# Interface changes in a nanobody designed against an RNA 2',3'-cyclic phosphodiesterase

The starting design was a 112-residue nanobody (VHH), modelled with its CDR2 against the β-strands of an RNA 2',3'-cyclic phosphodiesterase from unclassified Candidatus Micrarchaeota. All structures and binding outcomes were computed rather than measured.

Target sequence: MMLFFAVELPDEVRERIFEAGRELEGKGISLVKKENLHITLKFIGEKSEHDAREIIKKASEISFESFSVRVVGVGAFPNERNARVIWVGAQADGLGELAHKIEEALEMEKEKFVGHITVARVKARVDLSEFFEKNKKAEFGEFLVNAFTLKKSTLSSQGALYENAGEFLREGKGRE

Starting nanobody sequence: EVQLVESGGGLVQAGGSLRLSCVASGIYIGSGPMAWYRQPPGNERDWVATIYYIDTFYADSVKGRFTVSRDNAKNTLYLQMNSLEPEDTATYYCWDGVNNIWGQGTLVTVSS

The predicted pose of the binder on its target:
């Protein structure tokens, strides 16, 4: 099963991002479905059902404090001039901190964290300079993070299907 | 130390195949975009292929002939090159898009 850790977005943030991305549709650009918009914390990859259960067990012991995420700006991978992946920025120290806790819990190599939400994939060469300039400082919302999820990705003829394989709440279950 | 090390280049006849490897050390390459670039002799470095999670993207000149893949357990990026043409002759570079790190390159020479 194909696995990744993510932070889910509130519906209002998803709607704002999706609306901003509509102008990109149809010119060798494939939009991410609104329901699939998310912040990736850590991409795991292909795992057996047994390994997935071990991953869930280890992740369930992670504790973290709630934090706010500011969703602002746009960019591209590898860069705006050669865009293949278009993203919206997700700013919070808490996102990187949570990603590093996942790395520690799973004994993975460290990775520089860049908070982002993938909104489109570019299949053809296209000039997007106006889109990037227009949206450079666009605000898409702010929201509180108090949970993260383990997602299972399945490819179909209809595109990616994401299912929840686990949900992990902050330490809000607390000590007495 | 963070490093990307390419291997698998060499001399091959037109129509042949090669598989390039890029082994990462000191950094996980599973969550960010990774790419292959190539620099033909006397020319600028050209983009070849990108992998981002499970998505793959290819330059038009290599579509259908080249396949990029990643083995997260081995922290390794691959480029399978089939139906090679003399125009594919270049030094091939592995690139980590998050950290902007390049490998040293591996030379591929395709003879007619």
């Amino acid at each position: 099963m194909m696995l990744f850790f993510a932070v889910e977005l509130p519906d209002e943030v998803r709607e704002r991002i999706f609306e901003a991305g509509r102008e990109l549709e149809g010119k060798g650009i494939s939009l991410v479905k609104k329901e699939n918009l998310h912040i990736t914390l850590k991409f795991i990859g292909e795992k057996s059902e047994h390994d997935a259960r071990e991953i869930i067990k280890k992740a369930s012991e992670i504790s973290f404090e709630s934090f706010s995420v500011r969703v602002v700006g746009v960019g591209a991978f590898p860069n705006e001039r050669n865009a293949r992946v278009i993203w919206v920025g997700a700013q919070a120290d808490g996102l990187g901190e949570l990603a590093h806790k996942i790395e520690e819990a799973l004994e993975m190599e460290k990775e520089k964290f860049v908070g982002h939400i993938t909104v489109a994939r570019v299949k053809a060469r296209v000039d997007l300079s106006e889109f990037f300039e227009k949206n450079k400082k666009a605000e898409f919302g702010e929201f509180l993070v108090n949970a993260f999820t383990l997602k299972k990705s399945t490819l179909s003829s209809q595109g990616a299907l994401y299912e929840n394989a686990g949900e992990f709440l902050r330490e809000g279950k607390g000590r007495e | 130390e963070v490093q990307l090390v390419e291997s698998g280049g060499g001399l091959v006849q037109a129509g042949g195949s090669l598989r390039l490897s890029c082994v990462a050390s000191g950094i996980y390459i599973g969550s960010g975009p990774m790419a292959w670039y190539r620099q033909p002799p006397g020319n600028e470095r050209d983009w070849v292929a990108t992998i981002y999670y499970i998505d793959t993207f290819y330059a038009d000149s290599v579509k259908g002939r080249f396949t990029v893949s990643r083995d997260n357990a081995k922290n390794t990026l691959y480029l399978q090159m089939n139906s090679l043409e003399p125009e594919d002759t270049a030094t091939y570079y592995c690139w980590d898009g998050v950290n902007n790190i390049w490998g040293q390159g591996t030379l591929v020479t395709v003879s007619s």

Residues were numbered sequentially along each chain, not by an antibody scheme. In CDR2, Tyr52 lay against target Phe77 and Val85, Asp55 formed a salt bridge with target Arg121, and Phe57 rested on target Arg84, Val85, Arg121 and Lys123. In CDR1, Tyr28 and Ser31 met the target around Phe43 and Glu111, while CDR3 touched target Pro78 and Lys112. Each mutant was made from, and compared with, the best design so far, called the template.

1. Tyr52Phe was predicted to bind more weakly than the starting design. Besides packing against target Phe77 and Val85, the tyrosine had hydrogen-bonded to target His116 and Thr118. The mutant could not be placed reliably on the target. Since phenylalanine lacks only the hydroxyl, those hydrogen bonds probably helped to seat CDR2.

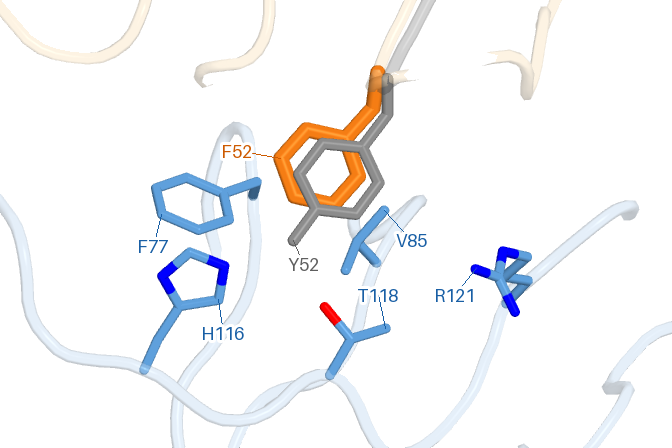
Tyr52Phe, with the old side chain in gray, the new one in orange, and target Phe77, Val85, His116, Thr118 and Arg121 in blue. Here and below, any dashes link polar atoms that lie close in one sampled model; a bond that most other predictions lack is treated as absent in the text.

2. Ser31Gly/Tyr53Ala was predicted to bind much more weakly. Binder Ser31 had hydrogen-bonded to target Glu111 and the Phe43 backbone, while binder Tyr53 had hydrogen-bonded to target Thr40 and lain against it and Phe43. No dependable binding mode emerged. Trimming both side chains presumably cost polar and aromatic contacts, but their contributions could not be separated.

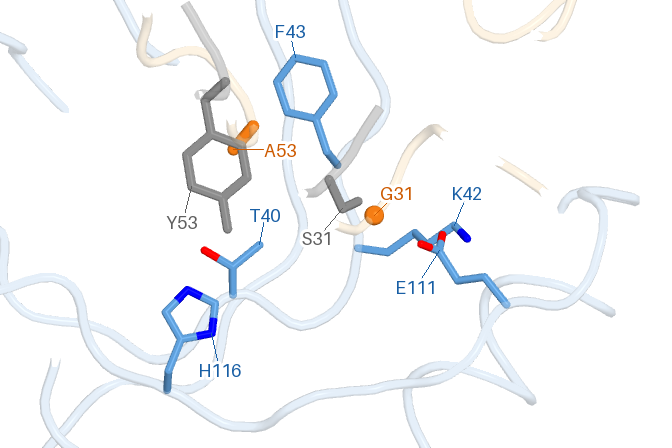
Ser31Gly/Tyr53Ala beside target Thr40, Lys42, Phe43, Glu111 and His116.

3. For Thr56Ile, predicted binding was far weaker. This CDR2 threonine had only grazed target Lys123, and the mutant's position on the target was uncertain. Isoleucine keeps the branching but drops the hydroxyl; the contacts did not explain so large an effect.

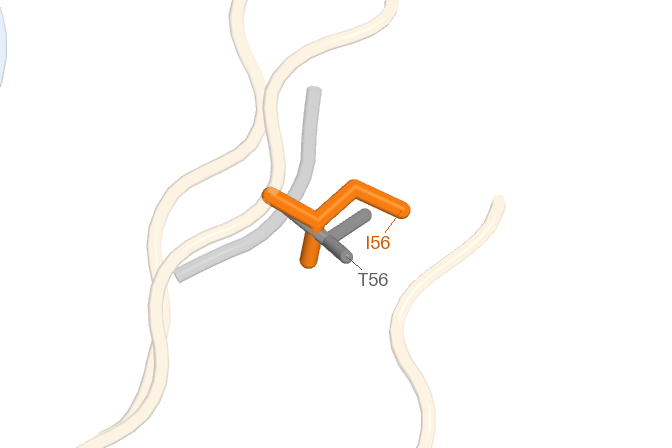
Thr56Ile, overlaid on the template's pose.

4. Ser31Ala/Tyr53Trp was expected to bind much more weakly. Alanine lacks the hydroxyl that binder Ser31 had offered near target Phe43 and Glu111, and tryptophan may have been too bulky for the tyrosine's place beside target Thr40. Either change could have been responsible, and there was no reliable complex to inspect.

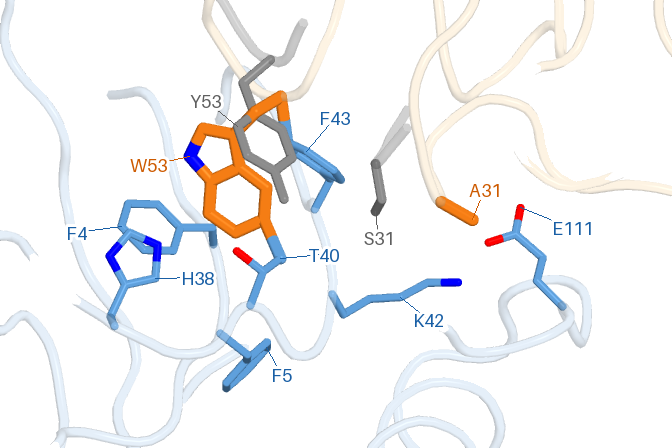
Ser31Ala/Tyr53Trp with target residues including His38, Thr40, Phe43 and Glu111.

5. With Tyr28Met/Ile54Phe, the nanobody was predicted to bind far more weakly. Binder Tyr28 had contacted target Lys42, Met108, Glu109 and Glu111 and hydrogen-bonded to the Phe43 and Lys110 backbones. Binder Ile54 had sat against target Met2 and Leu155. The mutant had no well-defined placement, which could have reflected the lost phenol in CDR1, the added bulk in CDR2, or both.

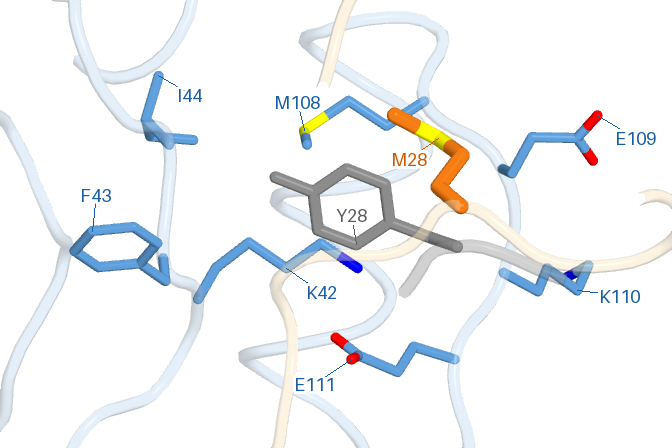
Tyr28Met, overlaid on the template's pose near target Lys42 to Ile44 and Met108 to Glu111.

6. Asn99Asp gave much weaker predicted binding. The CDR3 asparagine had brushed target Lys112, so a carboxylate could in principle have formed a salt bridge, yet the mutant found no convincing orientation. That marginal contact did not account for the loss.

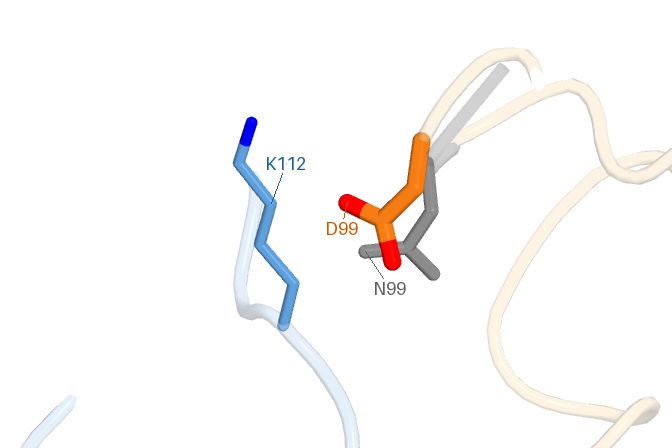
Asn99Asp, overlaid on the template's pose beside target Lys112.

7. The Tyr52Asn/Tyr53His mutant was modelled as binding far more weakly. Together, the two tyrosines had spanned the target from Thr40 and Phe43 to Phe77, Val85, His116 and Thr118. Their replacements can still form hydrogen bonds but were probably too short to cover this surface, although the complex was too uncertain to show it.

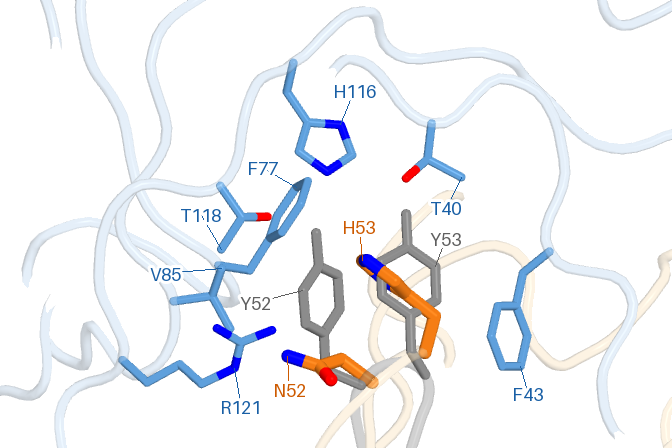
Tyr52Asn/Tyr53His, overlaid on the template's pose among target residues including Thr40, Phe43, Phe77, His116 and Thr118.

8. Ser31Ile was predicted to bind much more weakly. A branched hydrocarbon replaced the serine that had hydrogen-bonded to target Glu111 and the Phe43 backbone, and no trustworthy arrangement resulted. This single change suggested that the site suited a small, polar residue. The starting design remained the template.

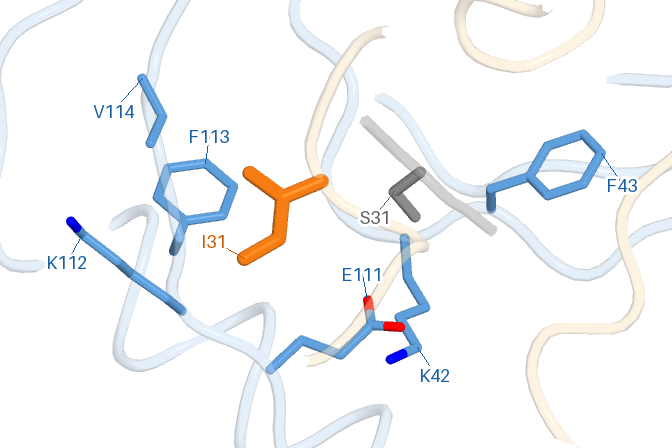
Ser31Ile beside target Lys42, Phe43 and Glu111 to Val114.

9. Thr50Val was predicted to bind much more tightly and became the template. The CDR2 threonine had made no consistent target contact, whereas valine packed against target Phe77 and Pro78. Exchanging a hydroxyl for a methyl group plausibly suited this nonpolar patch. Binder Tyr53, Ile54 and Trp95 also gained packing on target His116, Phe43 and Phe77, respectively, while binder Tyr28 lost its contacts with target Lys42, Phe43 and Met108.

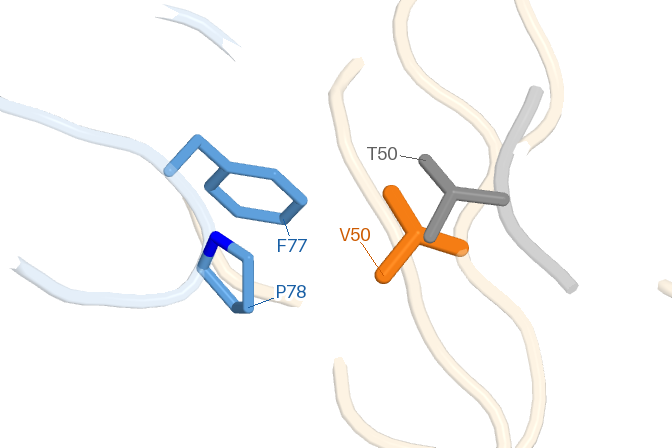
Thr50Val beside target Phe77 and Pro78.

10. Gly32Pro, made on the Val50 template, was predicted to bind far more weakly. The glycine had lightly touched target Glu111, and the proline was similarly peripheral at target His116. Binder Tyr28 regained its earlier contacts, but binder Ser31, Val50 and Tyr53 lost packing on target Phe43, Phe77 and His116, respectively. A stiffer CDR1 may have shifted the nanobody unfavorably in this particular background.

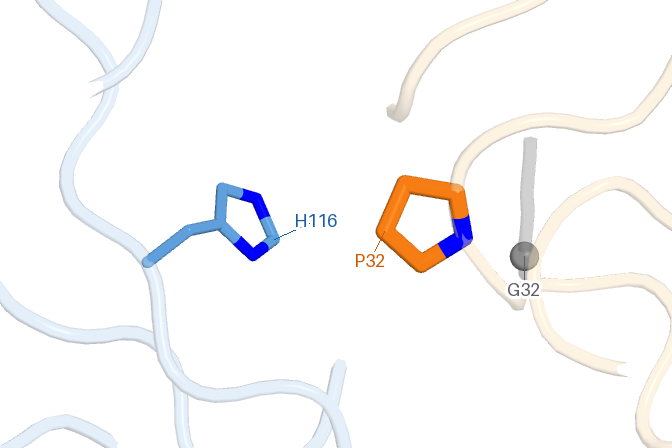
Gly32Pro beside target His116.

11. For Pro33Gly/Tyr52Ser, computed binding was much weaker. Both original residues had rested on target Phe77, and the tyrosine had also reached target Val85, His116 and Thr118. The mutant could not be positioned with confidence. Removing both rings probably left this surface poorly covered, and glycine may also have loosened CDR1.

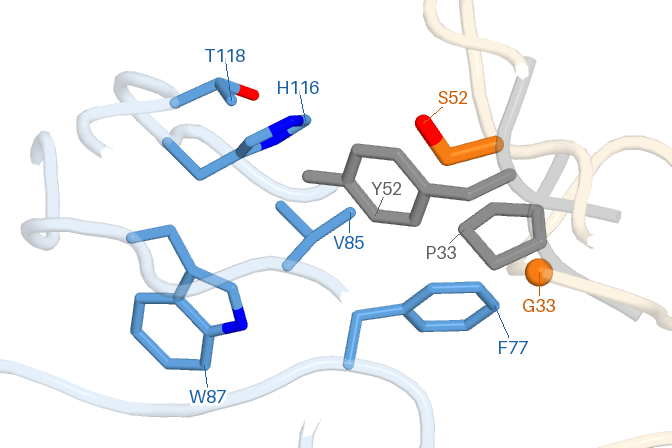
Pro33Gly/Tyr52Ser with target Phe77, Val85, Trp87, His116 and Thr118.

12. Gly97Pro was predicted to bind more tightly and joined Val50 in the template. The CDR3 glycine had scarcely reached target Phe77, whereas proline packed against it. Binder Tyr53 and Val98 gained packing on target Phe43 and Val114, respectively, although binder Trp95 lost its hold on target Phe77 and Pro78. Proline may have helped by adding a compact nonpolar surface and restraining the loop.

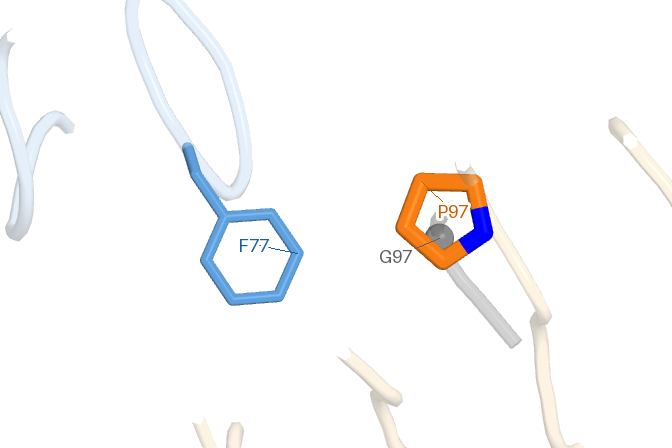
Gly97Pro beside target Phe77.

13. With Gly32Pro/Val50Thr, the nanobody was predicted to bind more tightly, and both changes entered the template. Binder residue 32 still only skimmed target Glu111, while the restored Thr50 kept valine's contact with target Pro78 but not Phe77. Hydrogen bonds appeared from binder Ser31, Tyr37 and the Thr56 backbone to target Glu111, Asn82 and Lys123, respectively. Binder Trp47 and Pro97 lost packing on target Pro78 and Phe77, respectively, and binder Tyr53 lost a hydrogen bond to target His116. Pro32 and Thr50 had each been the poorer option earlier, so their value probably depended on each other or on Pro97.

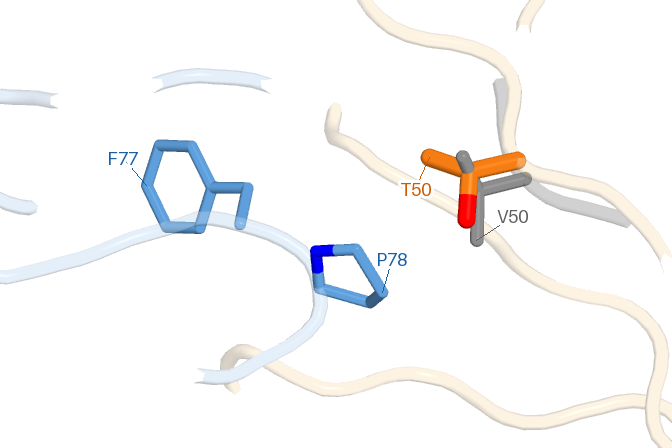
Val50Thr beside target Phe77 and Pro78.

14. Tyr52Lys was expected to bind far more weakly. The ring against target Phe77 and Val85 was removed, along with the hydroxyl near target His116 and Thr118, and the binding mode became uncertain. A flexible, positive side chain was probably a poor substitute, particularly near target Arg84 and Arg121.

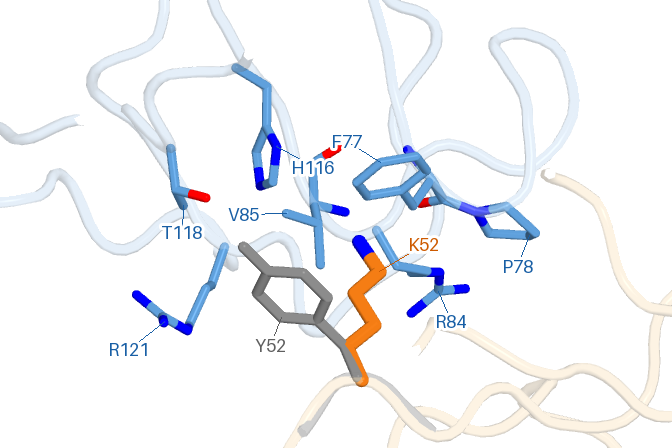
Tyr52Lys, overlaid on the template's pose among target residues including Phe77, Arg84, His116, Thr118 and Arg121.

15. Pro97Tyr was predicted to bind more weakly and was not kept. In the template, the proline lay against target Pro78, whereas tyrosine contacted target Phe77. Binder Thr50 likewise moved from target Pro78 to Phe77, and binder Trp47 gained packing on target Pro78. The hydrogen bonds from binder Tyr37 and Thr56 to target Asn82 and Lys123 disappeared, suggesting that the larger ring or freer backbone had reseated the nanobody.

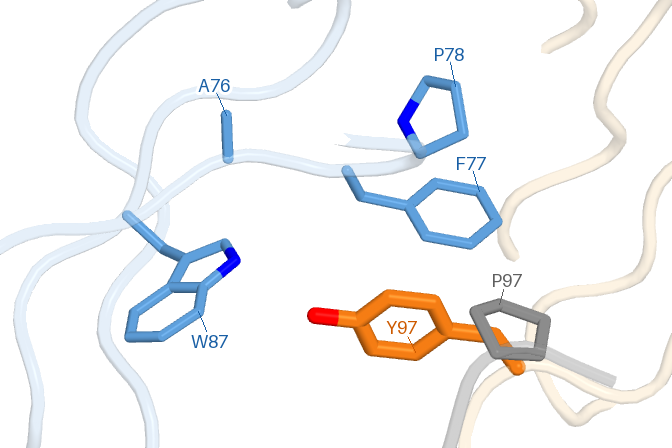
Pro97Tyr with target Ala76, Phe77, Pro78 and Trp87.

The best design overall was mutant 13, which differed from the start only by Gly32Pro/Gly97Pro. It was predicted to bind much more tightly than the starting design, with a confidently modelled interface.

Final nanobody sequence: EVQLVESGGGLVQAGGSLRLSCVASGIYIGSPPMAWYRQPPGNERDWVATIYYIDTFYADSVKGRFTVSRDNAKNTLYLQMNSLEPEDTATYYCWDPVNNIWGQGTLVTVSS

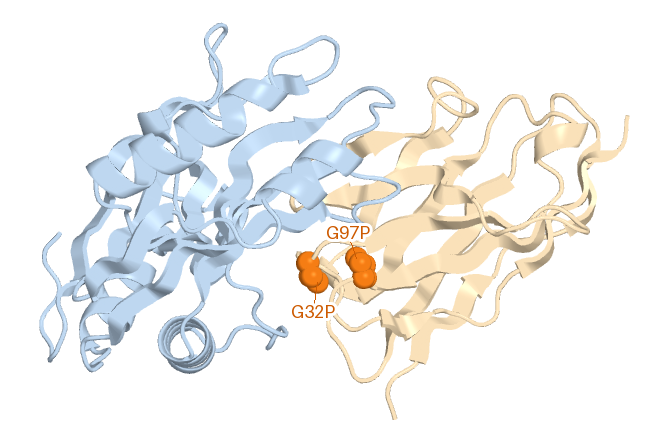
The final complex, with the target in pale blue, the nanobody in pale orange and the Gly32Pro/Gly97Pro side chains as orange spheres.

Overall, the predictions favored an aromatic CDR2 against the target's strands. The clearest preference was for tyrosine at binder position 52, with its ring on target Phe77 and Val85 and hydrogen bonds to target His116 and Thr118. Binder Tyr53 and Pro33 covered target Phe43 and Phe77, respectively, although neither was changed alone. Binder Asp55 paired with target Arg121, and binder Phe57 lay across the surrounding basic patch. Framework Tyr37 and Trp47 met the target around Asn82. These latter roles were inferred from contacts alone.

Around this core, the predictions favored a small, polar serine at binder position 31, facing target Glu111, and compact residues at binder positions 50 and 97, beside target Phe77 and Pro78. Proline was preferred at 97. Valine at 50 was favored in the starting background, whereas Thr50 with Pro32 was favored once Pro97 was present, so these positions were best judged together. The changes to avoid, on these predictions, were replacement of Tyr52, a bulky nonpolar residue at 31, a large ring at 97, Tyr28Met/Ile54Phe, and the seemingly mild peripheral changes Thr56Ile and Asn99Asp.